# Designing a nanobody against an SRPBCC family protein

The starting design is a 112-residue nanobody modelled against an SRPBCC family protein from Proteinivoraceae, possibly a single domain of it. All structures and binding outcomes here are computed, and none comes from an assay.

Target: MPFVETDIIIKGDINEIYPIVKDMESYPKFMDSVKSIKVIERGENSTLTQWKTELKGKPFNWVEKDVFYDEDYKITYELTSGDLKKFEGQWTLTENPEGVKVHLTVDFEFGVPMIASLLNPIAKLIIKQNLDSMLTGIKGEVEK

Starting nanobody: EVQLVESGGGLVQAGGSLRLSCVASGISLRGHALAWYRQPPGNERDWVATILNKDTEYADSVKGRFTVSRDNAKNTLYLQMNSLEPEDTATYYCWDVDVDIWGQGTLVTVSS

Residues are numbered sequentially along each chain, without an antibody numbering scheme.

The nanobody sits against a helical stretch of the target. Its framework residues Tyr37 and Trp47, with Trp95 and Val97 in CDR3, cover the target's Leu118, Leu119, Pro121 and Ile122. CDR2 lies further along, from Ile122 to Asp132, while the binder's Gly31 and Asp98 reach Lys56 in a target loop.

Each candidate is built on, and compared with, the best design so far, called the reference. Every swap is in the binder.

## Asp98Lys

Q: Would Asp98Lys strengthen the grip on the target?

A: No, the predicted grip is far weaker. Asp98 forms a salt bridge with the target's Lys56, and the candidate has no reliable pose. Lysine probably turns that attraction into repulsion.

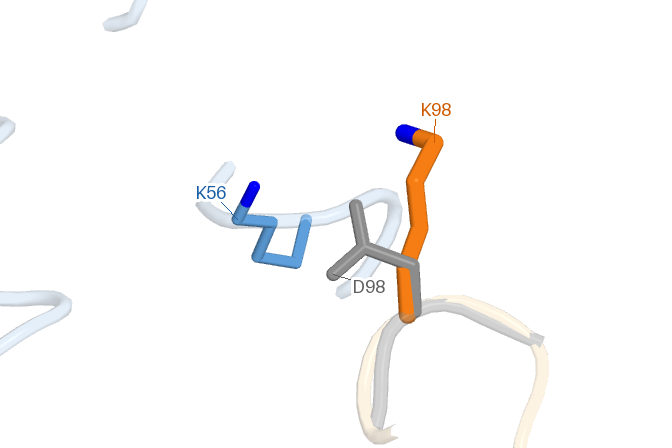
Asp98Lys laid onto the reference pose near Lys56, with the old side chain gray, the new one orange and target residues blue. These views use one predicted model apiece and draw its polar contacts as dashes; the text goes by what most predictions agree on, which may be fewer bonds.

## Val97Ile

Q: What happens to binding with Val97Ile?

A: Predicted binding gets much weaker. Val97 rests against the target's Ile122, and with isoleucine the model cannot place the binder with confidence. One extra carbon may crowd this spot, though no contact confirms that.

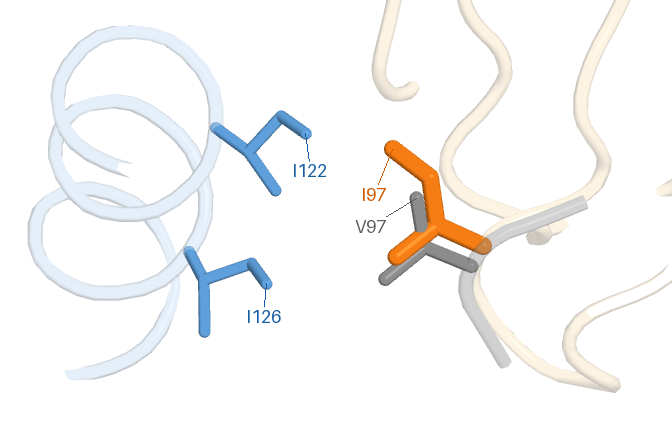
Val97Ile with the target's Ile122 and Ile126.

## Ala35Leu/Thr50Asp/Glu57Gln

Q: Is Ala35Leu/Thr50Asp/Glu57Gln a better, worse or equivalent binder?

A: Worse, as computed. In the reference, Ala35 grazes the target's Ile122, Thr50 meets Ile122 and Leu125, and Glu57 lies against Leu125. The candidate's pose is uncertain. A charge beside those nonpolar side chains is a plausible cost, but no single swap can be blamed.

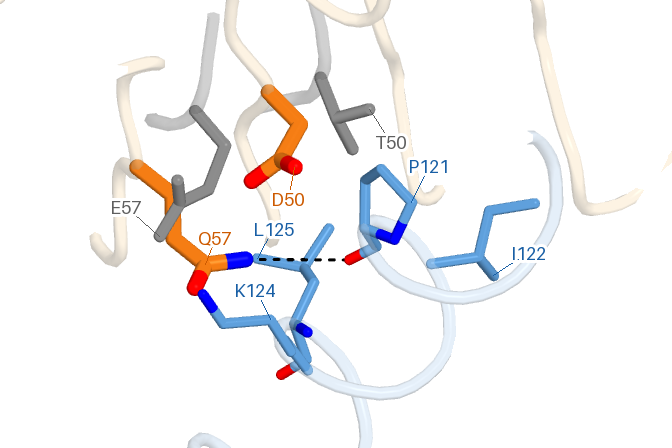
Thr50Asp and Glu57Gln with the target's Pro121, Ile122, Lys124 and Leu125.

## Ile51Trp

Q: Would Ile51Trp tighten the hold?

A: No, the modelled hold is much looser. Ile51 only brushes the target's Leu125, and no dependable pose emerges with tryptophan. So marginal a contact explains little; the large ring may distort CDR2.

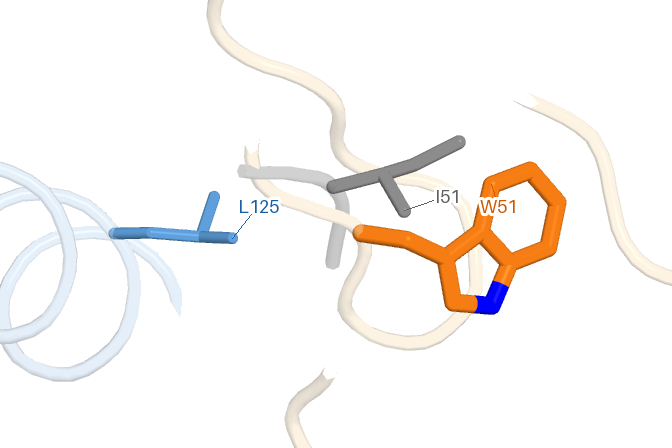
Ile51Trp with the target's Leu125.

## Asp98Glu

Q: What does Asp98Glu do to binding?

A: Predicted binding drops sharply. Glutamate keeps the charge that pairs with the target's Lys56, yet the binder finds no settled position. With both lysine and glutamate losing, the site seems to need aspartate's short reach as well as its charge.

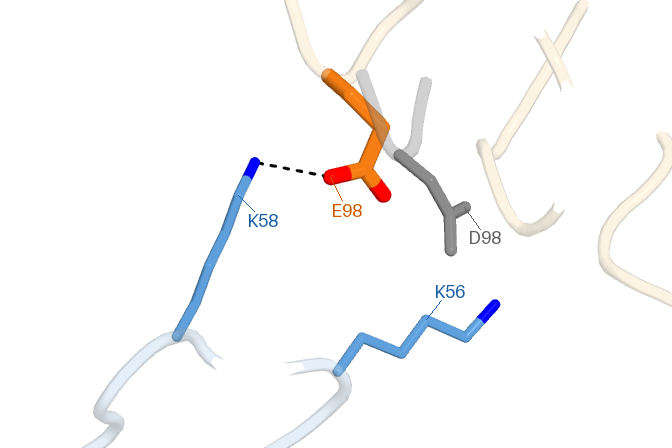
Asp98Glu with the target's Lys56 and Lys58.

## Asn53Tyr

Q: How does Asn53Tyr compare: better, worse or equivalent?

A: About equivalent in the model. Asn53 skims the target's Gln129, and tyrosine makes fuller contact with it. The added contact brings no clear gain, so Asn53 stays.

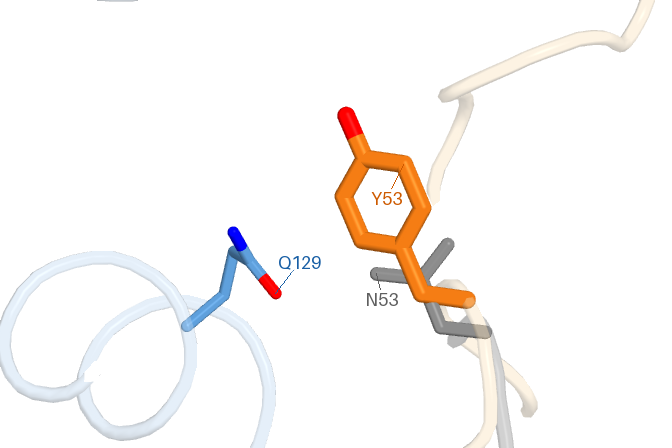
Asn53Tyr with the target's Gln129.

## Ala35Glu/Leu52Asn/Thr56Leu

Q: Would Ala35Glu/Leu52Asn/Thr56Leu strengthen binding?

A: No, it is predicted to weaken it greatly. Leu52 nestles among the target's Leu125, Ile126 and Gln129, whereas Ala35 and Thr56 sit at the fringes of Ile122 and Leu125. No trustworthy pose remains. Losing leucine's nonpolar surface could be responsible, as could a charge near Ile122.

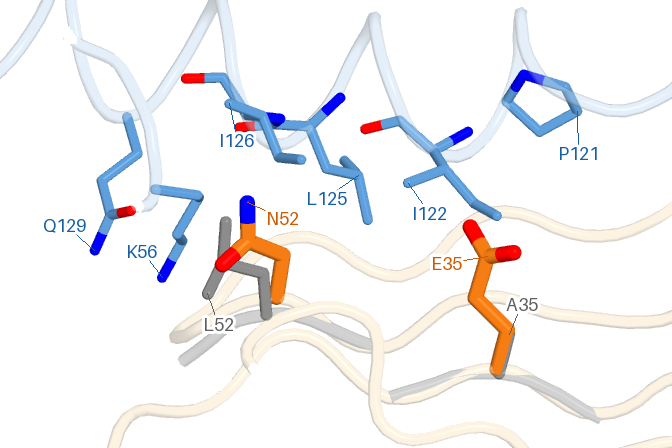
Leu52Asn and Ala35Glu laid onto the reference pose, with target residues including Ile122, Leu125, Ile126 and Gln129.

## Ile51Met/Leu52Asn/Asp55Leu

Q: What happens if we go with Ile51Met/Leu52Asn/Asp55Leu?

A: Computed binding gets far weaker. The swaps alter Ile51 at the edge of the target's Leu125, replace Leu52 again, and remove Asp55's salt bridge to the target's Lys128. The binder's placement becomes unclear. Leu52Asn recurring makes it a suspect, but it is not isolated.

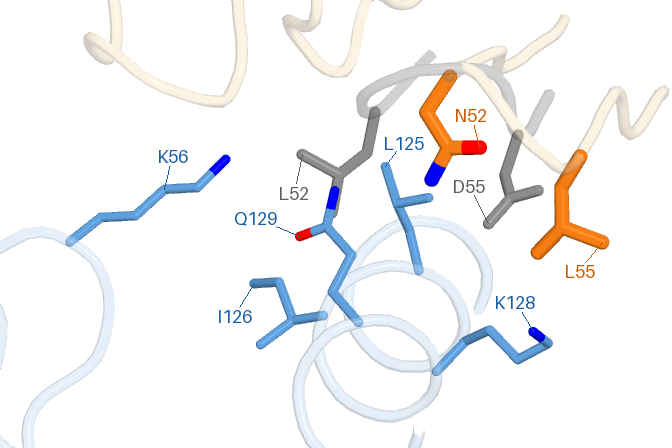
Leu52Asn and Asp55Leu with target residues including Leu125, Ile126, Lys128 and Gln129.

## Ala33Gln

Q: Is Ala33Gln better, worse or equivalent?

A: Far better, by prediction. Ala33 in CDR1 touches the target's Ile126. Glutamine keeps that contact, reaches Ile122 and hydrogen-bonds to its backbone. Its carbon stem and amide tip seem to suit a nonpolar patch with an accessible backbone. This candidate becomes the reference.

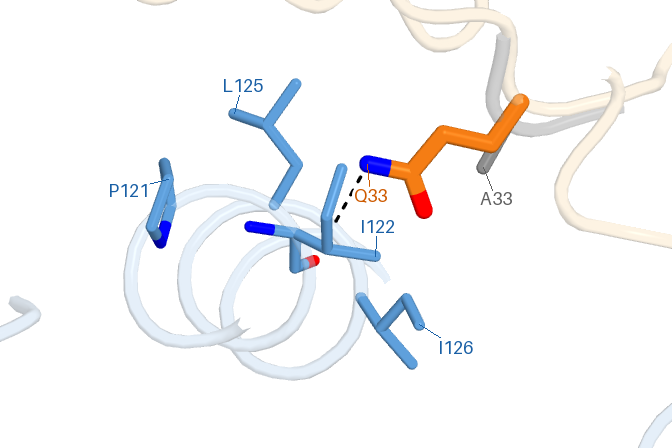
Ala33Gln with the target's Pro121, Ile122, Leu125 and Ile126.

## Thr50Asp

Q: Would Thr50Asp alone improve the grip?

A: No, the predicted grip weakens severely. Thr50 lies against the target's Ile122 and Leu125, and aspartate leaves the pose unresolved. Burying a carboxylate against hydrocarbon is likely costly, since it gives up water without gaining a partner.

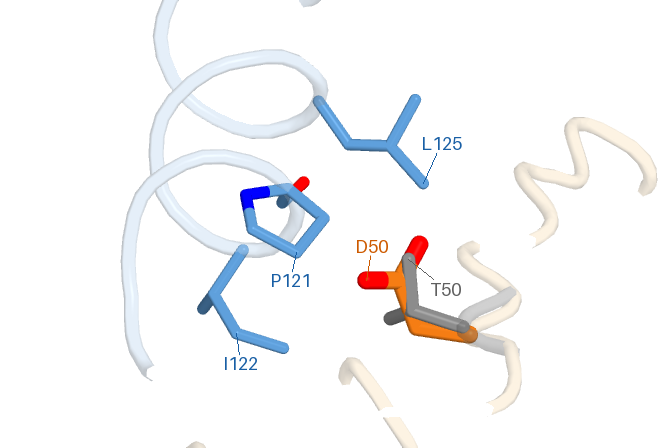
Thr50Asp laid onto the reference pose, with the target's Pro121, Ile122 and Leu125.

## Thr50Tyr

Q: What becomes of binding with Thr50Tyr?

A: Modelled binding falls steeply. An aromatic ring could in principle suit the target's Ile122 and Leu125, but no convincing pose results. The space threonine occupies appears to accept neither charge nor bulk.

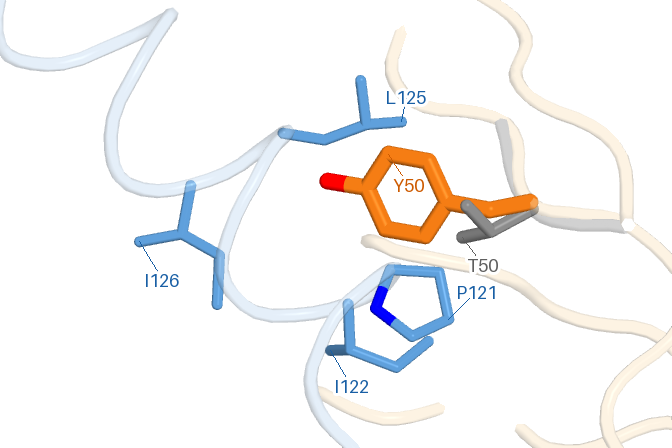
Thr50Tyr laid onto the reference pose, with the target's Pro121, Ile122, Leu125 and Ile126.

## Ser28Thr/Gly31Asn/Gln33Val

Q: Does Ser28Thr/Gly31Asn/Gln33Val make a better, worse or equivalent binder?

A: A far worse one, as computed. Position 28 has no lasting target contact either way, and Asn31 keeps the backbone hydrogen bond to the target's Lys56. Val33 still meets Ile126 but loses both the contact and the hydrogen bond with Ile122. That is the likeliest cause, though the swaps come together.

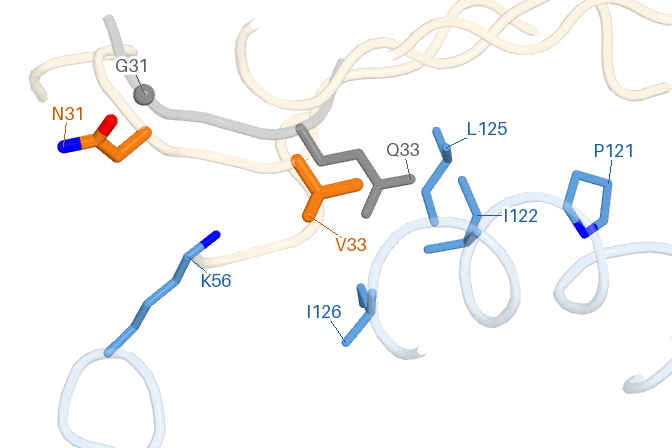
Gln33Val and Gly31Asn with target residues including Lys56, Ile122 and Ile126.

## Asp55Tyr

Q: Would Asp55Tyr strengthen the hold?

A: Yes, it strengthens predicted binding. In this reference, Asp55 touches the target's Leu125 and sits near the like-charged Asp132. Tyrosine spreads across Leu125, Lys128, Gln129 and Asp132 and hydrogen-bonds to Asp132, apparently replacing repulsion with attraction. The binder's Asn53 also gains a hydrogen bond to Gln129. Tyr55 joins Gln33 in the reference.

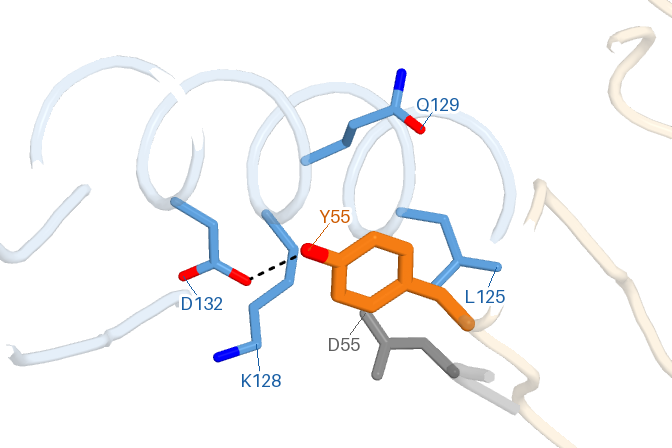
Asp55Tyr with the target's Leu125, Lys128, Gln129 and Asp132.

## Thr50Tyr/Leu52Asn/Tyr55Ile

Q: What happens to binding with Thr50Tyr/Leu52Asn/Tyr55Ile?

A: It is predicted to get much weaker. The candidate adds bulk beside the target's Ile122, removes the leucine facing Leu125 and Ile126, and drops the hydroxyl that bonds to Asp132. Its pose cannot be pinned down. Thr50Tyr alone already causes a large loss, so this says little about the other swaps.

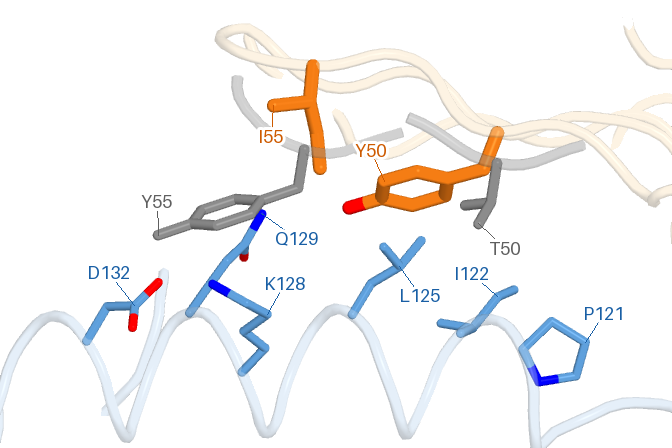
Tyr55Ile and Thr50Tyr with target residues including Ile122, Leu125, Lys128 and Asp132.

## Gly31Asp/Thr50Gly/Glu57Asp

Q: Is Gly31Asp/Thr50Gly/Glu57Asp better, worse or equivalent?

A: Better, in the model. Asp31 keeps the backbone hydrogen bond to the target's Lys56, and Asp57 still meets Leu125. Gly50 gives up Ile122 and only grazes Leu125, which Tyr55 no longer contacts. These contacts do not explain the gain. Relief of crowding at 50 or extra negative charge near Lys56 might, but neither is isolated. All three swaps enter the reference.

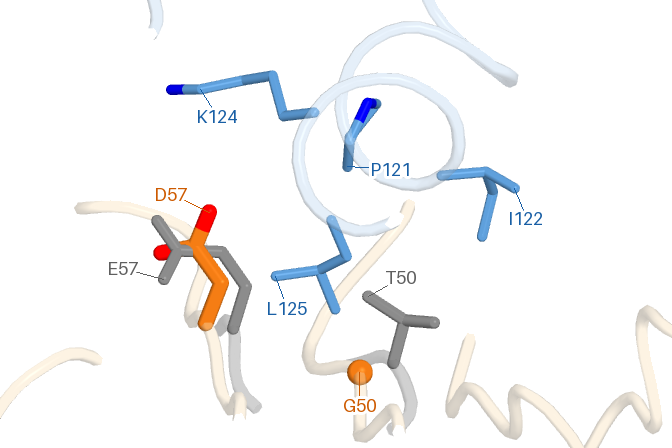
Glu57Asp and Thr50Gly with the target's Pro121, Ile122, Lys124 and Leu125.

## Tyr55Asp

Q: Would Tyr55Asp strengthen the grip?

A: No, it weakens the predicted grip. Aspartate forms a salt bridge with the target's Lys128, but brings a like charge close to Asp132 and loses tyrosine's broad contact and hydrogen bond. The binder's Asn53 lets go of Gln129 and Asp57 leaves Leu125, though Gln33 gains contact there. The salt bridge does not seem to repay these losses, so Tyr55 stays.

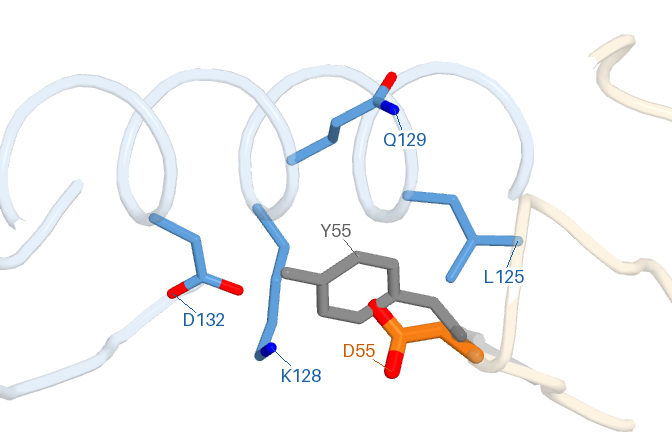
Tyr55Asp with the target's Leu125, Lys128, Gln129 and Asp132.

## The final design

The best design carries Gly31Asp/Ala33Gln/Thr50Gly/Asp55Tyr/Glu57Asp. It is predicted to bind far better than the start, with a confidently modelled interface.

Final nanobody: EVQLVESGGGLVQAGGSLRLSCVASGISLRDHQLAWYRQPPGNERDWVAGILNKYTDYADSVKGRFTVSRDNAKNTLYLQMNSLEPEDTATYYCWDVDVDIWGQGTLVTVSS

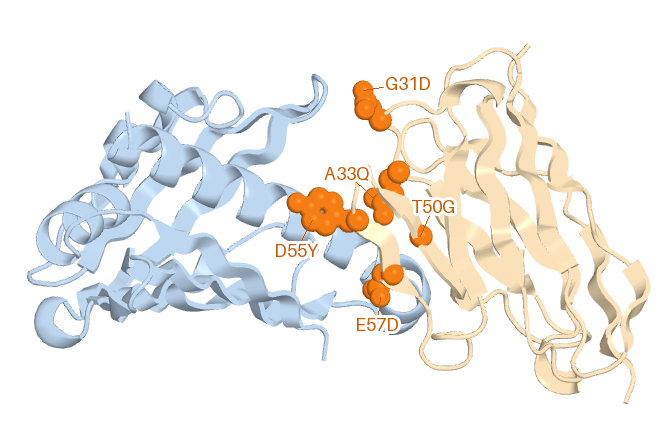
The final complex, with the target pale blue, the binder pale orange and side chains that differ from the start as orange spheres.

## What this target wants

The predictions favor close-fitting cover for the target's nonpolar helical surface. The binder's Tyr37 hydrogen-bonds to the backbone of Leu118, Trp47 meets Pro121, and Trp95 covers Leu119 and Ile122, although none of these is varied. Valine at 97 is preferred to isoleucine. Leucine at 52 also looks worth keeping, though it is only replaced alongside other swaps.

Glutamine at 33, reaching the target's Ile122, gives the largest predicted step. Its hydrogen bond is absent from the final model, so reach may matter as much as the bond.

At the polar edges, the predictions favor tyrosine at 55 facing the target's Asp132, with Asn53 bonding to Gln129. At the target's Lys56, they favor aspartate at 98, while position 31 keeps its backbone bond with every side chain tried.

They favor a small, uncharged residue at 50, and disfavor aspartate or tyrosine there, tryptophan at 51, lysine or glutamate at 98, and an acidic side chain at 55 beside the target's Asp132.